A phenylalanine on a helix of universal stress protein UspE, from Planctomycetia, lies at the heart of this site, among hydrophobic side chains fringed by charged ones. All structures and effects on binding described here come from a prediction model, not from laboratory experiments.

Target: MASLFNHLLVPLDFTPKNAAALRVALDMAKQNNARVTLMHVVETIDYADDEEIAAFYETLKKRARAKLESYAESFHDAKLSVAVKIVMGKTSRGIVSYAMQKDIDLVILSSHKVKLDEAPKGWATLSYQVSILCQCPVLLVK

Starting minibinder: NEEELSEEELSEEELEKIKKFLRKLAYILIINKADEEEIDEFLRGFRPEFRDEFRKILRELRQ

Here is the predicted structure of the unmutated complex.
């Protein structure tokens, strides 16, 4: 029987919340023998042709890649196909565009726990935006 | 009498350009949610005379 989820995307912002999403992604990848892409979006401002700002972004990308490679170790240890990807721009757009272009089967996002008596700021949250805009399933891990 | 610390004083115009640049870098770190360890590592690449100014800018932008 063909696996339902073959290519997982795990966007990471390098906060402690990412641990839950990574654990779920690892378990699902093991069960489905799925390919995993660990992603980070470096958020940008308009900077024109400022070479020093461009070099600063290269430093940020290098640091983010090192963190992603560190997270990838547990997937490598499990003998799973894992790749790391850094995208420049706006976070929600970067996630949605990549998921569409690479035929991602499932996006796994860490999310805030929201109390029942608390109304979240709905449309503004990243997890809500990605959930609305993505054409593939989105799993919110709390 | 340490010659390493007797650099020429920057003109007012040069200082203002540096401050504007530092504000851009600080803003980039903030929108990318850099933690204190990342900021400290980044600051090690700065000339010492600008480290305090950068932290002042960070505090101003975070308010």
């Amino acid at each position: 029987m063909a696996s339902l989820f073959n290519h997982l995307l795990v966007p990471l912002d390098f906060t402690p919340k990412n641990a839950a999403a990574l654990r779920v992604a690892l378990d699902m990848a093991k069960q489905n023998n799925a390919r995993v892409t660990l992603m980070h979006v470096v958020e940008t401002i308009d900077y024109a042709d400022d070479e020093e700002i461009a070099a600063f972004y290269e430093t940020l990308k290098k640091r983010a890649r090192a963190k992603l490679e560190s997270y990838a170790e547990s997937f490598h240890d499990a003998k799973l196909s894992v790749a790391v990807k850094i995208v420049m721009g706006k976070t929600s757009r970067g996630i949605v565009s990549y998921a569409m272009q690479k035929d991602i089967d499932l996006v796994i996002l860490s999310s805030h726990k929201v109390k029942l008596d608390e109304a979240p700021k709905g449309w503004a949250t990243l997890s809500y935006q990605v959930s609305i805009l993505c054409q593939c399933p989105v799993l919110l891990v709390k | 009498n340490e010659e390493e610390l007797s650099e020429e004083e920057l003109s007012e115009e040069e200082l203002e350009k540096i401050k504007k640049f530092l504000r851009k870098l600080a803003y980039i770190l903030i929108i990318n949610k850099a933690d204190e360890e990342e900021i400290d590592e980044f600051l090690r690449g700065f000339r010492p005379e600008f480290r305090d100014e950068f932290r002042k800018i960070l505090r101003e932008l975070r308010q």

The binder's second helix lays F21, K24, L25, Y27, I28 and L29 across the target's I45, E52, I53, F56 and Y57. Binder I31 rests against target E43, whose backbone forms a hydrogen bond with binder N32. From the third helix, F42 meets target F56 and E38 makes a salt bridge with target K67. Each variant is compared with the template, the best design so far.

## Variant 1

K24Y, Y27W, I28L and E41A together rank lower. The model cannot place this variant reliably, so its contacts are unknown. Binder I28 had nestled among target I45, I53, F56 and Y57, and reshaping it beside bulkier aromatics may spoil that fit.

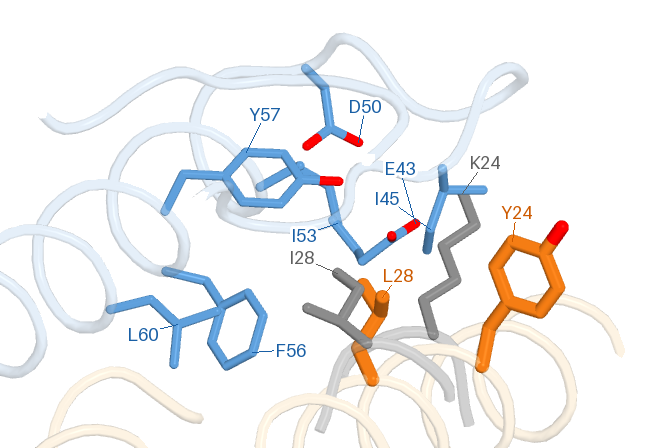
I28L and K24Y, old side chains gray and new ones orange, with target I45, I53, F56 and Y57 in blue. Each close-up shows one of several predicted models, with close polar atoms joined by dashes; the text goes by what most predictions agree on, which may be fewer bonds.

## Variant 2

With F21Y and I28L, predicted binding is weaker, and the pose is again uncertain. Both variants so far share I28L, hinting that isoleucine's branching suits this hydrophobic patch, though neither tests it alone.

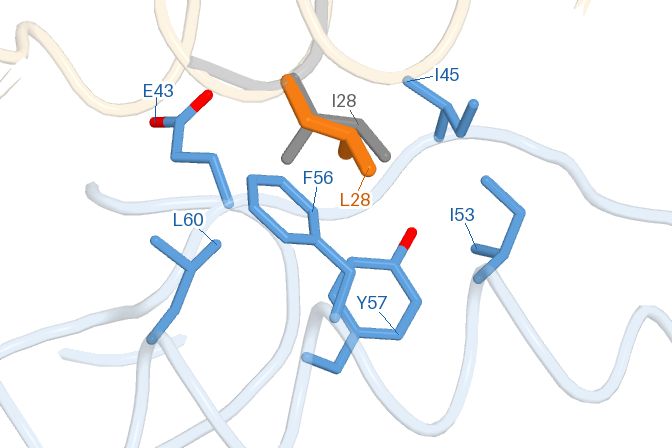
I28L among target I45, I53, F56 and Y57.

## Variant 3

F21Y, L25R and N32L send computed binding down, leaving no dependable pose. Arginine brings charge to where binder L25 met target F56, and leucine cannot make asparagine's side-chain hydrogen bond to the target's E43 backbone. Either could be costly.

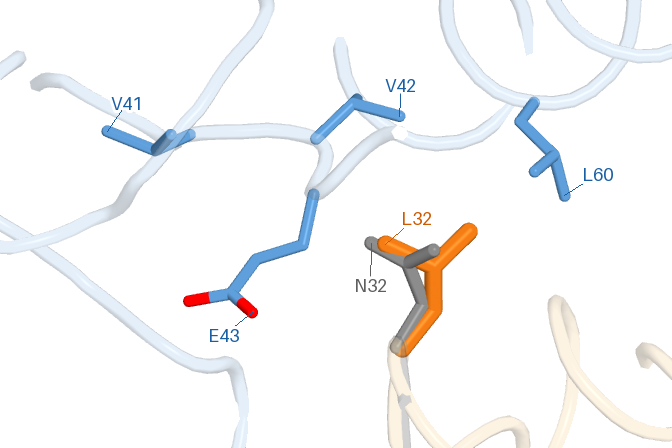
N32L, laid onto the template's pose, near target V41, V42, E43 and L60.

## Variant 4

L25F with I31M is less likely to bind, by the model, which finds no convincing placement. Both replacements remain hydrophobic, so shape may be the trouble, perhaps a ring crowding target F56.

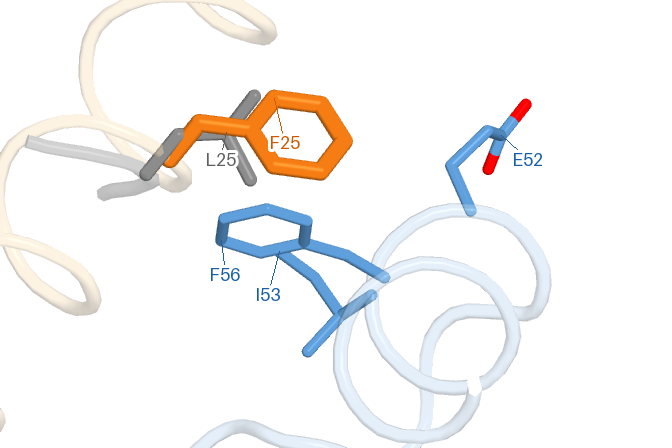
L25F beside target E52, I53 and F56.

## Variant 5

F21Y, E38Y and E41D leave predicted affinity about the same. Binder Y21 keeps the contacts with target E52 and I53, and D41 still only grazes target R63. Binder Y38 trades the salt bridge for contact with target L60 and R63. The tolerance of F21Y here strengthens the suspicion of I28L.

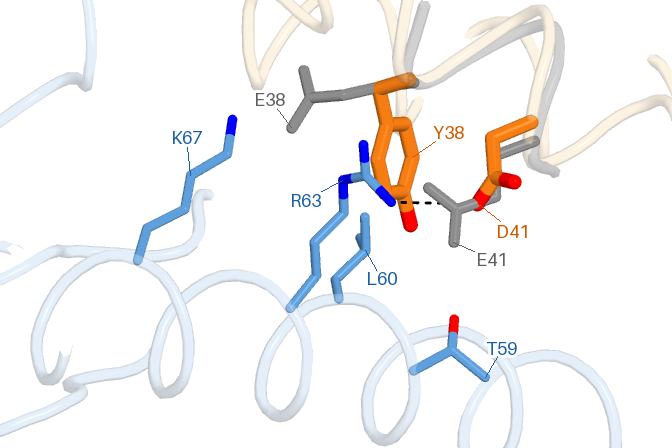
E38Y and E41D with target T59, L60, R63 and K67.

## Variant 6

After E7P and I31L, the ranking hardly moves. Position 7, in the binder's first helix, has no lasting target contact, and L31 leans on target E43 as isoleucine did. A salt bridge appears between binder K33 and target D13, without evident benefit.

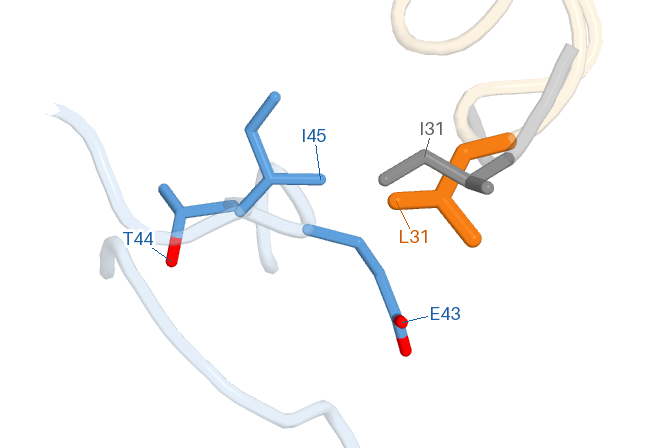
I31L beside target E43, T44 and I45.

## Variant 7

Computed binding holds roughly steady with L29A, A34V and F42A. Binder A29 still reaches target F56, A42 nearly loses it, and V34 brushes target L60 and R63. Gains elsewhere, including binder N32 against target L60, may offset the missing ring.

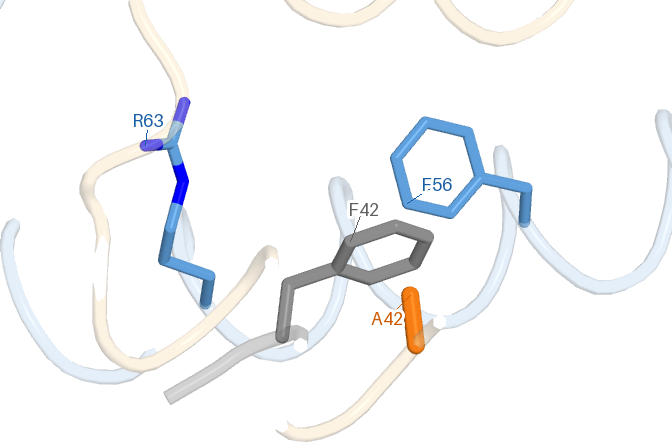
F42A with target F56 and R63.

## Variant 8

Predicted affinity is lower for I31N and N32E, and the pose is unresolved. Both positions had faced target E43. Asparagine offers it less hydrophobic surface, while glutamate brings a like charge and lacks the amide's hydrogen-bond donor, which could explain the decline.

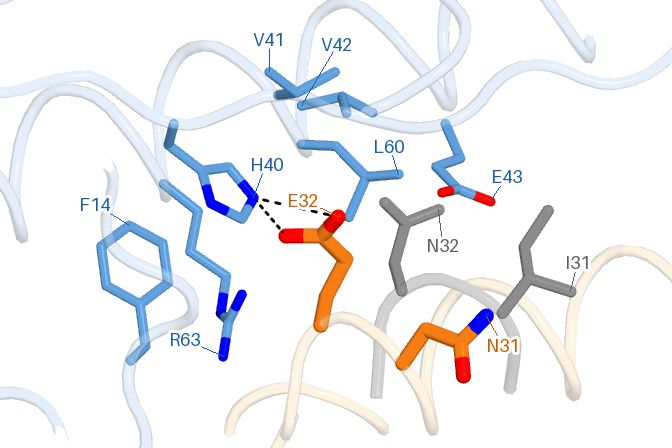
N32E and I31N near target V41, V42, E43 and L60.

## Variant 9

S6N with I31L ranks about level with the template, still the starting design. Binder position 6 makes no stable contact either way. As in variant 6, binder L31 meets target E43 and binder K33 pairs with target D13.

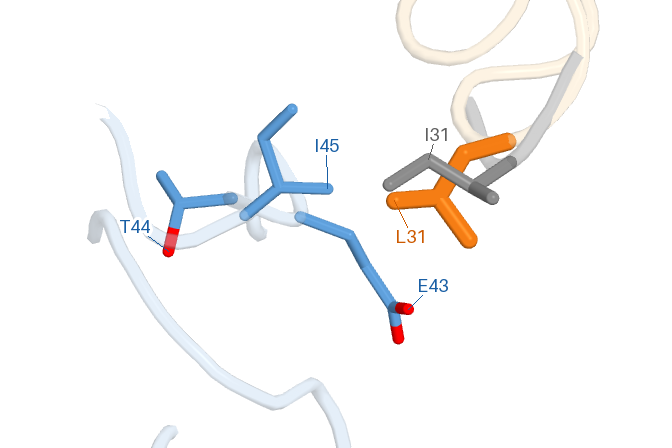
I31L with target E43, T44 and I45.

## Variant 10

K24A, I31L and E38L make predicted binding stronger, and this becomes the template. Binder A24 meets target Y47, whereas lysine lay against target I53, and L31 only skims target E43, T44 and I45. Binder L38 gives up the salt bridge to sit against target L60 and R63. The binder's N32 also reaches target L60, and its K33 pairs with target D13. Since I31L seemed neutral earlier, removing the charged side chains at 24 or 38 probably matters more.

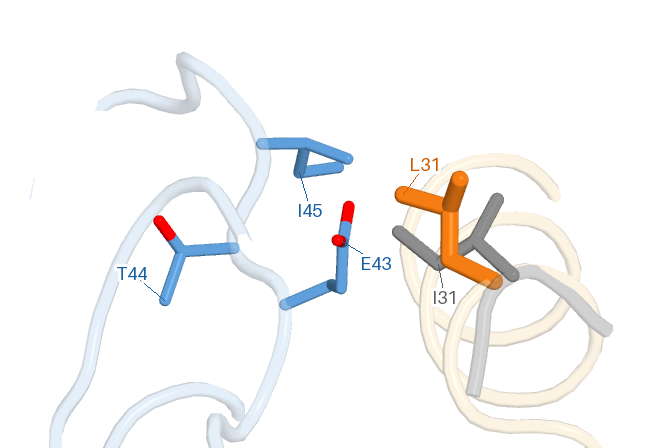
I31L alongside target E43, T44 and I45.

## Variant 11

With E8D and E37D, computed binding goes up, and both are kept. Binder loop position 8 has no persistent contact, and position 37 only grazes target R63 before and after. Binder F21 picks up target Y47, but the contacts offer no clear explanation.

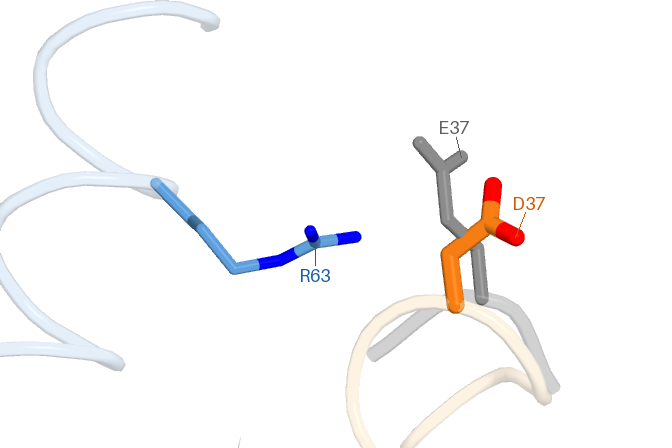
E37D near target R63.

## Variant 12

K20H, I28K and F46W rank far lower, with no trustworthy pose. The likeliest cause is lysine's charge where binder I28 sat among target I45, I53 and Y57. Enlarging binder F46 beside target F56 may contribute, while binder K20 had only brushed target Y47.

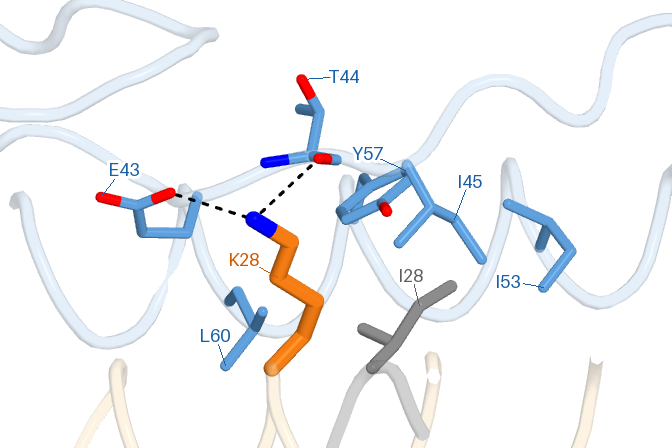
I28K among target I45, I53, Y57 and L60.

## Variant 13

R47P and R55Y make the design more likely to bind, by the model, and join the template. Neither position holds a target contact before or after, and binder F21 loses target Y47, so the interface does not explain the gain. Proline might stiffen its loop, or tyrosine steady the fourth helix.

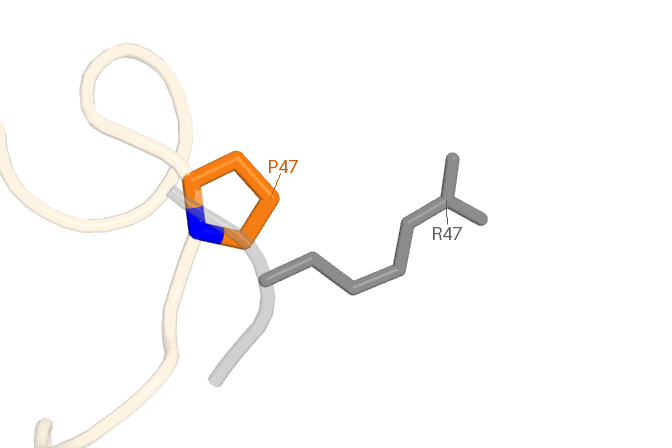
R47P, with no target residue close enough to draw.

## Variant 14

For L29I, A34V, F42T and F46Y, predicted affinity is higher, and all are carried forward. Binder positions 29 and 34, disengaged in the template, now press against target F56, as do the binder's I28 and L38, although its F21 lets go. The smaller T42 keeps target F56 but releases target T59 and L60. Binder Y46 hydrogen-bonds to target E52, whereas phenylalanine only grazed target F56. Repacking and the new bond may both help.

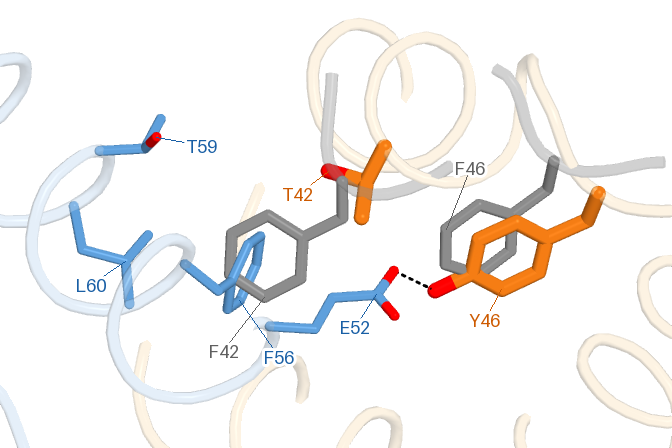
F42T and F46Y with target E52, F56, T59 and L60.

## Variant 15

A24V, L31A, N32H and L38Y leave predicted binding far weaker and the pose undetermined. Trimming binder L31 and replacing N32 may undo the hold on target E43. Larger side chains at 24 and 38 could also crowd target Y47 and F56, respectively.

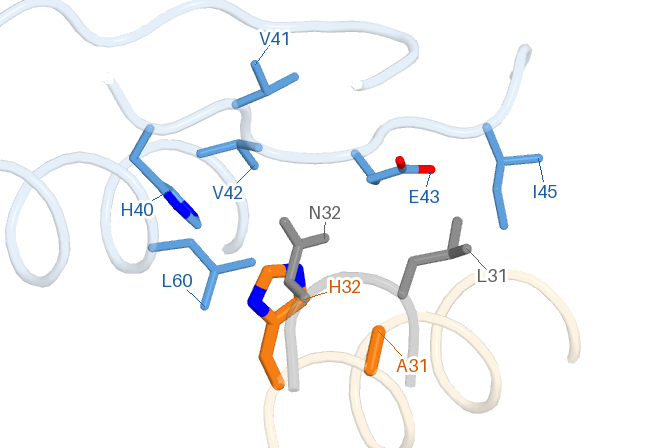
N32H and L31A near target V42, E43, I45 and L60.

## Variant 16

L25S with L38I ranks lower. Binder S25 keeps target F56 but loses target I53, while I38 retains leucine's partners and adds target L60. Binder D37 gains a salt bridge to target R63 as binder K33 loses its own to target D13. Reduced hydrophobic cover at 25 is a plausible cause, though not an isolated one.

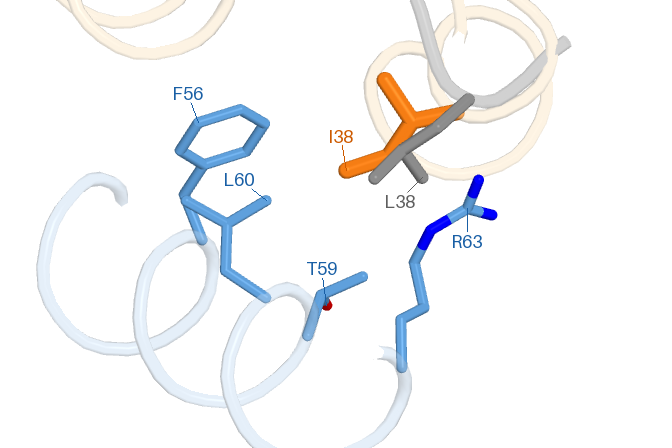
L38I with target F56, T59, L60 and R63.

## What the target wants

The best design is variant 14, which also carries the replacements of variants 10, 11 and 13. It ranks far higher than the start, and its interface is predicted with confidence.

Final sequence: NEEELSEDELSEEELEKIKKFLRALAYIIILNKVDEDLIDETLRGYPPEFRDEFYKILRELRQ

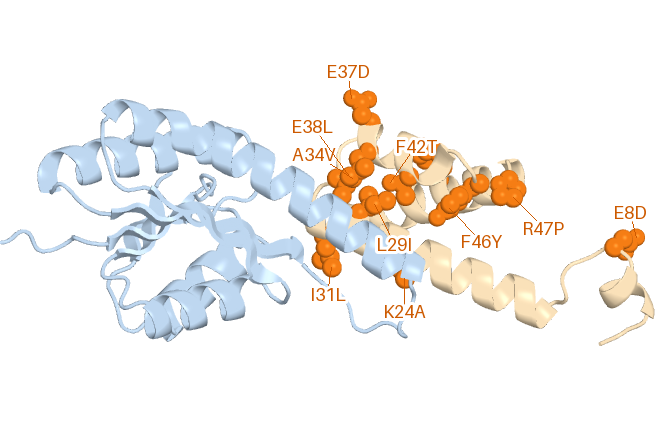
The final complex, target pale blue and binder pale orange, with side chains that differ from the start as orange spheres.

The predictions favor a largely aliphatic collar around target F56, made of binder L25, I28, I29, V34 and L38, with T42 alongside. They favor isoleucine at 28, spanning target I45, I53 and Y57, and asparagine at 32 to bond with the target's E43 backbone, supported by leucine or isoleucine at 31. At the rim, the binder sets an aromatic ring at 21 against target I53, a small A24 against target Y47, and Y46 against target E52, while its K33 and D35 pair with target D13 and R63.

The changes to avoid, all inferred from combined replacements, are charge at binder 25 or 28, a ring or a small polar group at 25, leucine at 28, and loss of the asparagine at 32.